# Reshaping a minibinder for a DUF559 domain protein

The starting design is an 85-residue helical minibinder that lays its second helix across strands and loops of a DUF559 domain-containing protein from Microbacteriaceae.

Target: METRLRLHLRDARLPEPQVNAPIEDLYGEFVALGDLVYPEHRVVVEYDGGHHRTIEDQYNRDIDREYKIRSVGWELIRLNKSHLRNRAAVAKARVAAALDARACK

Starting binder: NYAKKKKKKIKKLKKLANEIQKEMVEYYKKNGLEFDVDEFYRKVYNAIKLLKNGNELRFLRSLREFKKFRRYKRRLKRLFRELLA

Computed backbone of the complex, before any changes:
């Protein structure tokens, strides 16, 4: 599904993301892996495929990970299959807005 | 200047690590195994941190993590020497 999301972003003529790439803090230290990563904009796009989770283990790790990513200045965009409907119009709009808001220069 | 050259070489090292992890993921998958990409990157970034701090012996020791993949160890070692020069 990350591949389909990536192709939708390309169809919208958005920049090519790095796939399964590291997310770094301002000092270049490793924070987490991201599904689709825009390092220059500090934007990460995550696809939630409806993973099985326990109440405590996976849920708490997801909350802690997202907090950590945002705390080092990254914009995290979490998408699911509903955001891919209608040629991924919602996904395209959210990613485009985040990239535009963080444009270099 | 030297700081810009050092940053560029560290960027090359990170790019090489990305190439390595993609190949290792496919290699492990072909053998019915899962490659821990998160642990791999944590080791790579720890090695870079040791290199930045001038701890050459600890950096060289950290390369033992790639003993199984000698070709990648050799490529990482080459980039390490470029960073020290």
């Amino acid at each position: 599904m990350e591949t389909r999301l990536r192709l939708h972003l390309r169809d919208a003529r958005l920049p090519e993301p790095q796939v399964n790439a590291p997310i770094e803090d301002l000092y270049g230290e490793f924070v987490a892996l991201g599904d689709l990563v825009y390092p220059e904009h500090r934007v990460v796009v995550e696809y939630d495929g409806g993973h099985h989770r326990t109440i405590e283990d996976q849920y708490n790790r997801d909350i802690d990970r997202e907090y950590k990513i945002r705390s080092v200045g990254w914009e995290l965009i979490r998408l699911n299959k509903s955001h891919l409907r209608n040629r991924a119009a919602v996904a395209k709009a959210r990613v485009a807005a985040a990239l535009d808001a963080r444009a270099c220069k | 200047n030297y700081a810009k050259k050092k940053k560029k070489k560290i960027k090359k090292l990170k790019k090489l690590a990305n190439e390595i992890q993609k190949e290792m993921v496919e290699y492990y998958k072909k053998n019915g195994l899962e490659f821990d990409v998160d642990e791999f990157y944590r080791k790579v970034y720890n090695a870079i941190k040791l290199l930045k701090n001038g701890n050459e012996l600890r950096f060289l020791r950290s390369l033992r993590e790639f003993k199984k993949f000698r070709r990648y160890k050799r490529r990482l070692k080459r980039l390490f020497r470029e960073l020290l020069a």

On the binder's second helix, V37 rests against target L33, while D38 and R42 lean on target F30. Y41 covers target P22, F30 and L33. Y45 lies against target P22, E24, E29 and F30, and hydrogen-bonds to that E24. From the first helix, K14 forms a salt bridge with target E24.

Every structure and outcome here is computed, with nothing measured in the laboratory. Each mutant is built from, and compared with, the best design so far, called the incumbent. Residues belong to the binder unless marked as the target's.

## 1. K52E

K52 only grazes target Y27. What happens when its charge is reversed?

Prediction: Binding is greatly reduced, and no reliable pose emerges. Such a light contact hardly explains this, though glutamate may be repelled by acidic target residues such as E29.

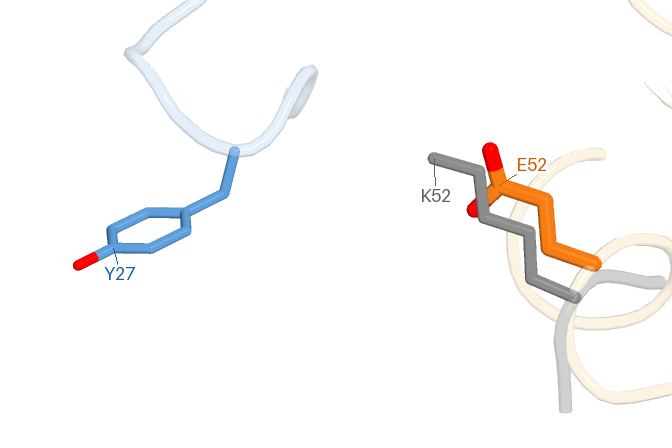
K52E near target Y27, with the old side chain gray, the new one orange and target residues blue. Dashes in these pictures mark polar contacts in a single prediction; the text goes by what most predictions agree on, which may be fewer bonds.

## 2. V37Q

V37 rests against target L33. How does a longer, polar side chain fare there?

Prediction: The swap is predicted to improve binding and is carried forward. Q37 keeps the contact with target L33 and hydrogen-bonds to target N20, a likely source of the gain that valine cannot offer.

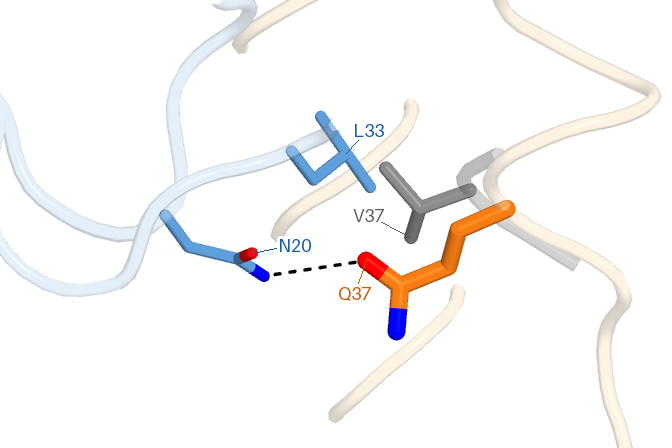
V37Q with target N20 and L33.

## 3. E34S, Y41F, N46K

Y41 covers target P22, F30 and L33, while E34 and N46 make no lasting contact. What follows from changing all three?

Prediction: This mutant comes out ahead and becomes the incumbent. F41 covers the same patch, suggesting that the hydroxyl is dispensable, and S34 and K46 stay off the target. The contacts leave the gain unexplained.

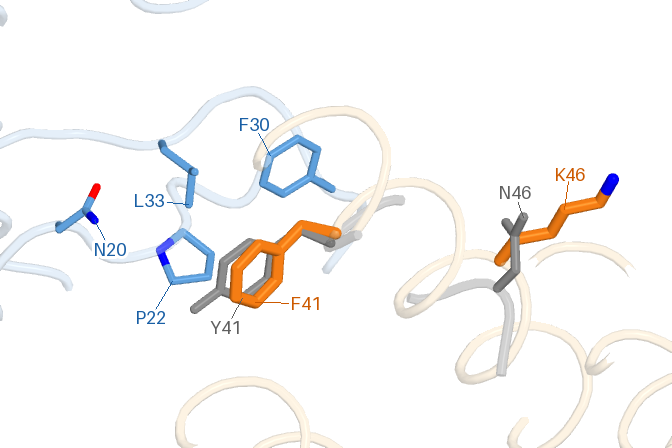
Y41F and N46K with target N20, P22, F30 and L33.

## 4. Q21L, Y45M, K49H, K52I

In the incumbent, Q21 hydrogen-bonds to the backbone of target N20, Y45 lies around target E24, K49 pairs with target E29, and K52 brushes target Y27 and G28. How does a less polar set compare?

Prediction: Predicted affinity is far lower, with no dependable pose. Losing several polar partners probably matters, but the blame cannot be divided.

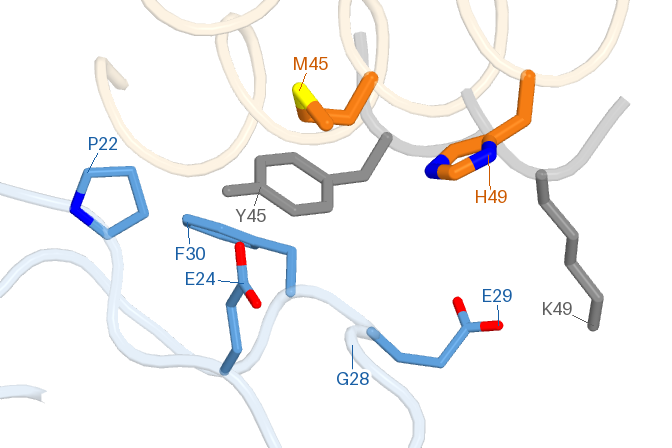
Y45M and K49H, laid onto the earlier design's pose, with target P22, E24, E29 and F30.

## 5. R42E, Y45F, K52G

R42 leans on target F30 near the like-charged target K68, Y45 hydrogen-bonds to target E24, and K52 skims target Y27 and G28. What do these swaps do together?

Prediction: The calculation strongly disfavors them and finds no settled pose. Any relief of repulsion may be outweighed by losing the tyrosine hydroxyl or the lysine.

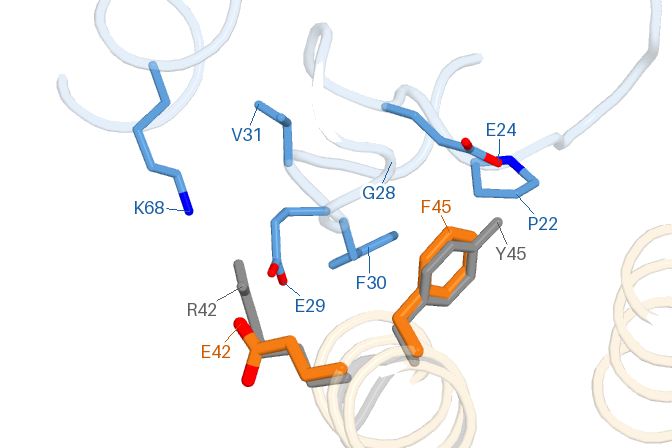
Y45F and R42E with target P22, E24, F30 and K68.

## 6. Y2R, N18Y, D38E

Y2 and N18 have no regular target partner, and D38 touches target F30. What do larger side chains at 18 and 38 bring, along with arginine at 2?

Prediction: Predicted binding is improved, and all three swaps are kept. Y18 lies against target A21, and both Y18 and K22 hydrogen-bond to the backbone of target V19. E38 still touches target F30 and now reaches target L33, bonding to its backbone. R2 stays clear. Greater reach plausibly helps, although no swap is isolated.

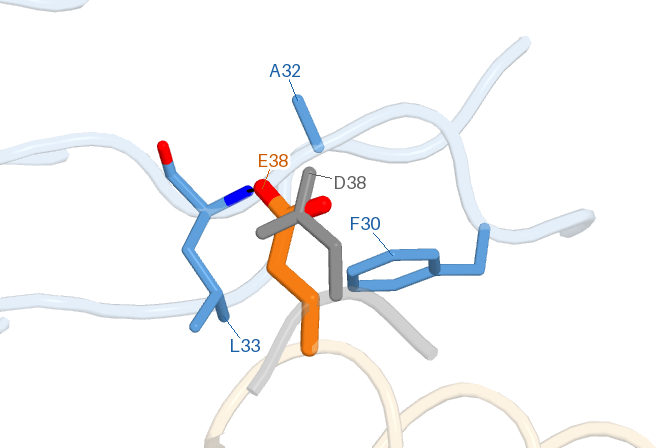
D38E with target F30, A32 and L33.

## 7. Y18Q, Q37A, E38D

Y18, Q37 and E38 hydrogen-bond to target V19, N20 and L33, respectively. Are smaller side chains an advantage?

Prediction: The mutant falls behind. Q18 finds target Q18 and P22, but A37 and D38 make only glancing contact. Q21 and K22 also lose their bonds to the target backbone, suggesting a looser fit along that loop.

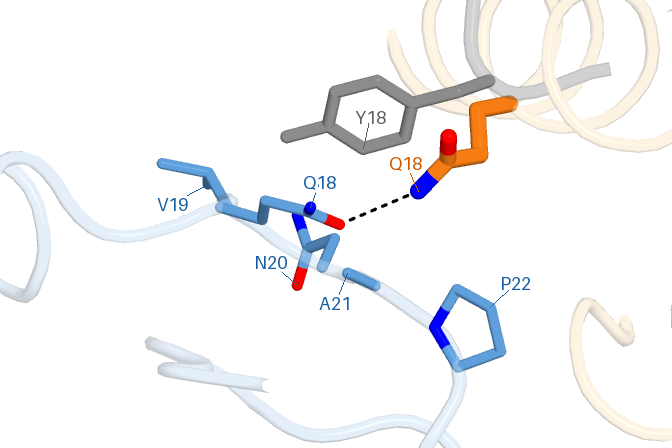
Y18Q with target Q18, V19, A21 and P22.

## 8. L16V, N31E, Q37H, F41Y

L16 and N31 lack steady contacts, Q37 bonds to target N20, and F41 covers target P22, F30 and L33. Which way does this combination go?

Prediction: It is favored by the calculation and becomes the incumbent. H37 and Y41 preserve their predecessors' contacts, while V16 and E31 remain unengaged. K52 gains a hydrogen bond to the backbone of target Y27, as E38 loses its bond to target L33. A small shift in seating may help, but no single swap earns the credit.

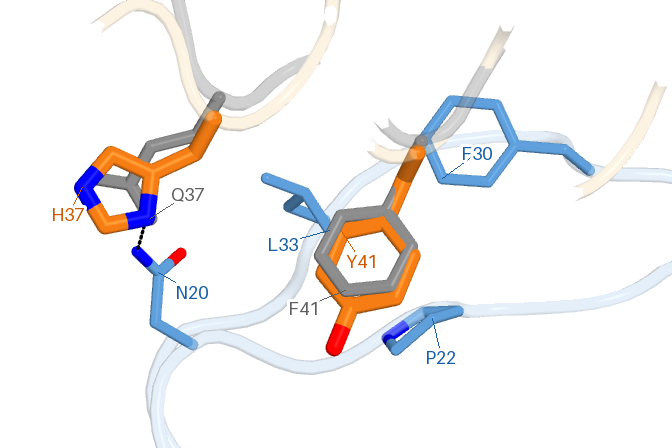
F41Y and Q37H with target N20, P22, F30 and L33.

## 9. K22N, E38Y, K52L

K22 and K52 bond to the backbone at target V19 and Y27, and E38 touches target F30. What if all three become neutral?

Prediction: These swaps are predicted to impair binding severely. Y38 still meets target F30 and H37 settles against target N20, but N22 and L52 disengage. The lysines' length and amino groups may be hard to replace.

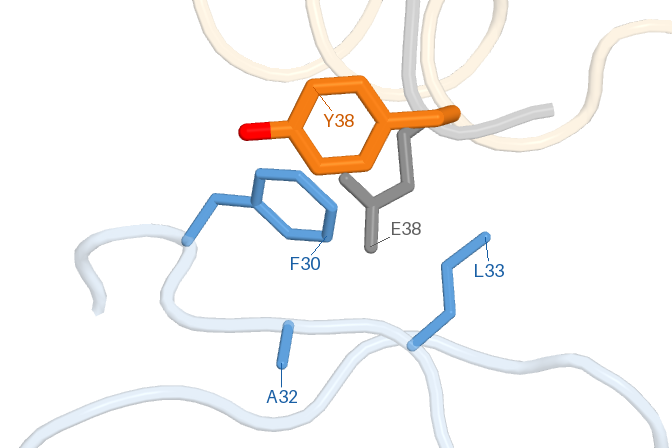
E38Y with target F30, A32 and L33.

## 10. Y18D, E38I, Y45L

Y18 lies on target Q18 and A21 and bonds to target V19, E38 touches target F30, and Y45 bonds to target E24. What is the effect of exchanging both rings and the acid?

Prediction: Binding is much reduced, leaving no trustworthy pose. Each tyrosine offers a broad surface and a hydrogen bond, so losing both is a plausible cause.

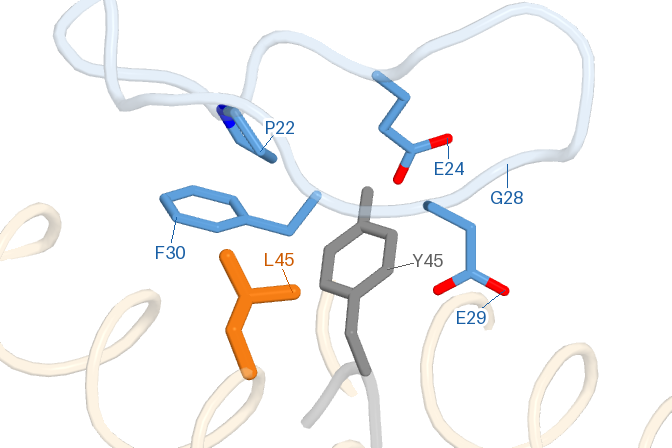
Y45L with target P22, E24, E29 and F30.

## 11. E38Y, R42L, K49L

E38 and R42 lean on target F30, and K49 just reaches target E29. Do more hydrophobic residues suit this face?

Prediction: The mutant lands far behind, without a credible pose. The old contacts do not explain so large a drop, though removing positive charge near an acidic loop may contribute.

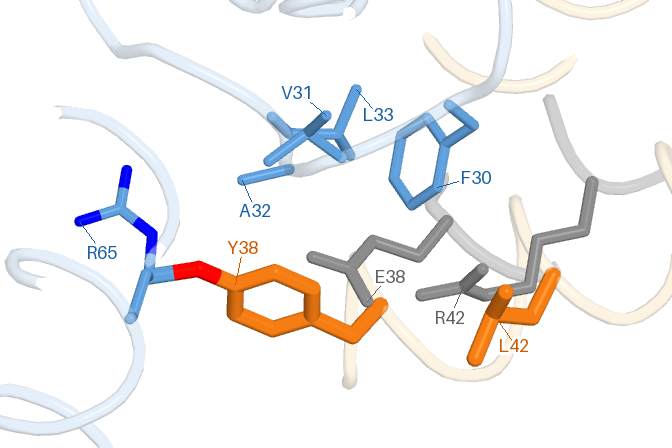
E38Y and R42L with target F30, V31, L33 and R65.

## 12. K14M, K22R, Y45G

K14 and Y45 both engage target E24, while K22 bonds to the backbone of target V19. How does the interface respond to replacing them?

Prediction: Predicted affinity is much lower, and the pose is uncertain. Neither methionine nor glycine has a side chain suited to a carboxylate, which likely costs the hold on target E24. Glycine may also weaken the helix.

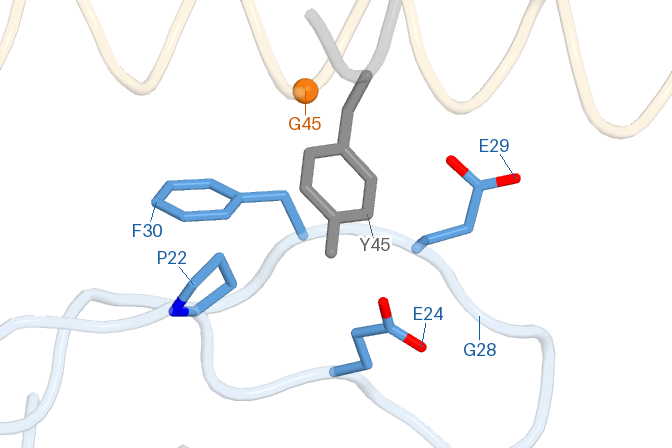
Y45G, laid onto the earlier design's pose, with target P22, E24, E29 and F30.

## 13. Y18N, E38D, Y45L, K52R

Y18, Y45 and K52 hydrogen-bond to target V19, E24 and Y27, and E38 touches target F30. What happens with both charges preserved and both tyrosines exchanged?

Prediction: The mutant is heavily disfavored, with no convincing pose. As in mutant 10, the missing rings are suspects, and the cost of arginine at 52 cannot be separated out.

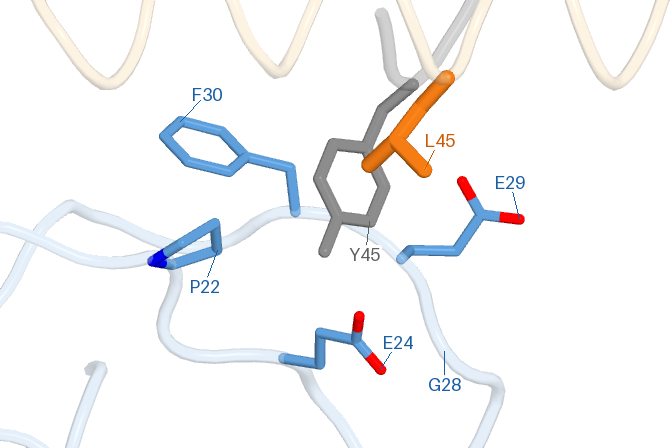
Y45L, laid onto the earlier design's pose, with target P22, E24, E29 and F30.

## 14. K22M, R42K, K52Q

K22 and K52 bond to the target backbone, and R42 leans on target F30. How do other long, flexible side chains compare?

Prediction: Predicted binding is reduced. K42 keeps the contact with target F30 and K49 pairs with target E29, but M22 only grazes target V19 and Q52 disengages. Length alone seems not to replace the lysines' hydrogen bonds.

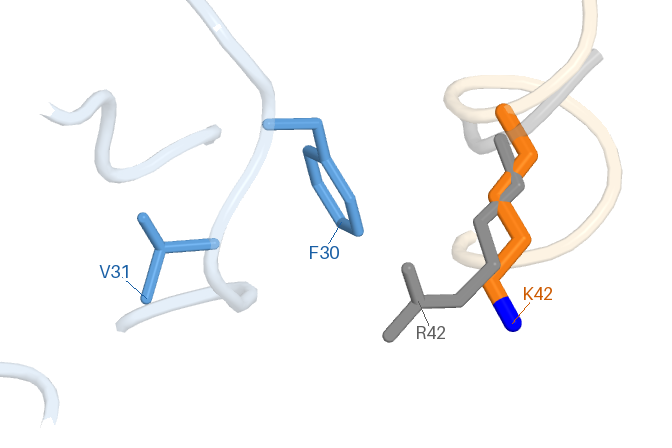
R42K with target F30 and V31.

## 15. K22A, R42Q, K52I

These positions again start out touching target V19, F30 and Y27. What if none is positively charged?

Prediction: The mutant comes out far behind. Q42 stays on target F30, but A22 and I52 lose contact, and H37 touches target N20 without its hydrogen bond. Lost polar contacts and lost charge could both contribute.

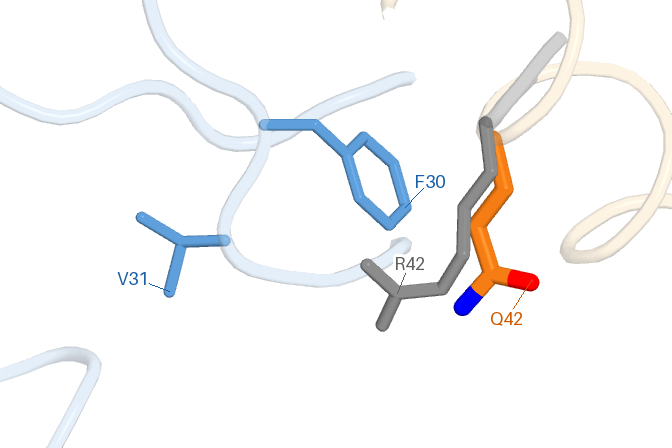
R42Q with target F30 and V31.

## 16. Q21I, H37Q, K49S

Q21 and H37 both hydrogen-bond to target N20, and K49 brushes target E29. How does glutamine's return at 37 play out in this company?

Prediction: Binding is sharply reduced. I21 and S49 disengage, Q37 merely rests on target N20, and K22 loses its bond to target V19. Since glutamine served at 37 earlier, the other swaps are likelier causes.

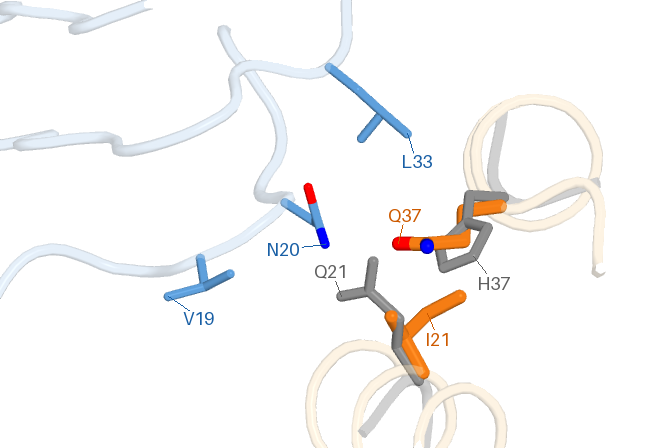
H37Q and Q21I with target V19, N20 and L33.

## What this target wants

The best design is mutant 8, whose predicted binding is far better than the start's, with a confidently modelled interface. Its net swaps are Y2R, L16V, N18Y, N31E, E34S, V37H, D38E and N46K.

Final binder: NRAKKKKKKIKKLKKVAYEIQKEMVEYYKKEGLSFDHEEFYRKVYKAIKLLKNGNELRFLRSLREFKKFRRYKRRLKRLFRELLA

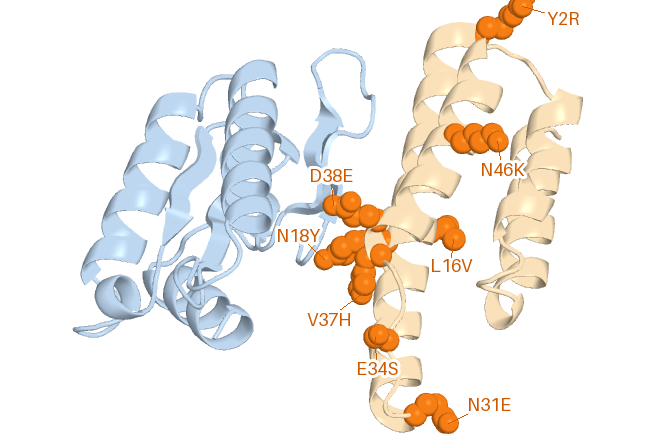
The final complex, with the target pale blue, the binder pale orange and side chains that differ from the start as orange spheres.

The predictions favor an aromatic center surrounded by polar contacts. Either tyrosine or phenylalanine at 41 covers target P22, F30 and L33. Y45 packs beside it and joins K14 in holding target E24. E38 and R42 flank target F30.

Along the target's Q18 to N20 loop, the predictions favor side chains that can donate hydrogen bonds: Y18, Q21, K22, and histidine or glutamine at 37. At the other edge, they favor lysine at 52, reaching the backbone of target Y27.

They disfavor an acid at 52, and combinations that remove Y45, shrink Y18 or trade the polar rim for hydrophobic residues. Only V37Q and K52E were tested alone, so the other preferences are inferred from grouped swaps.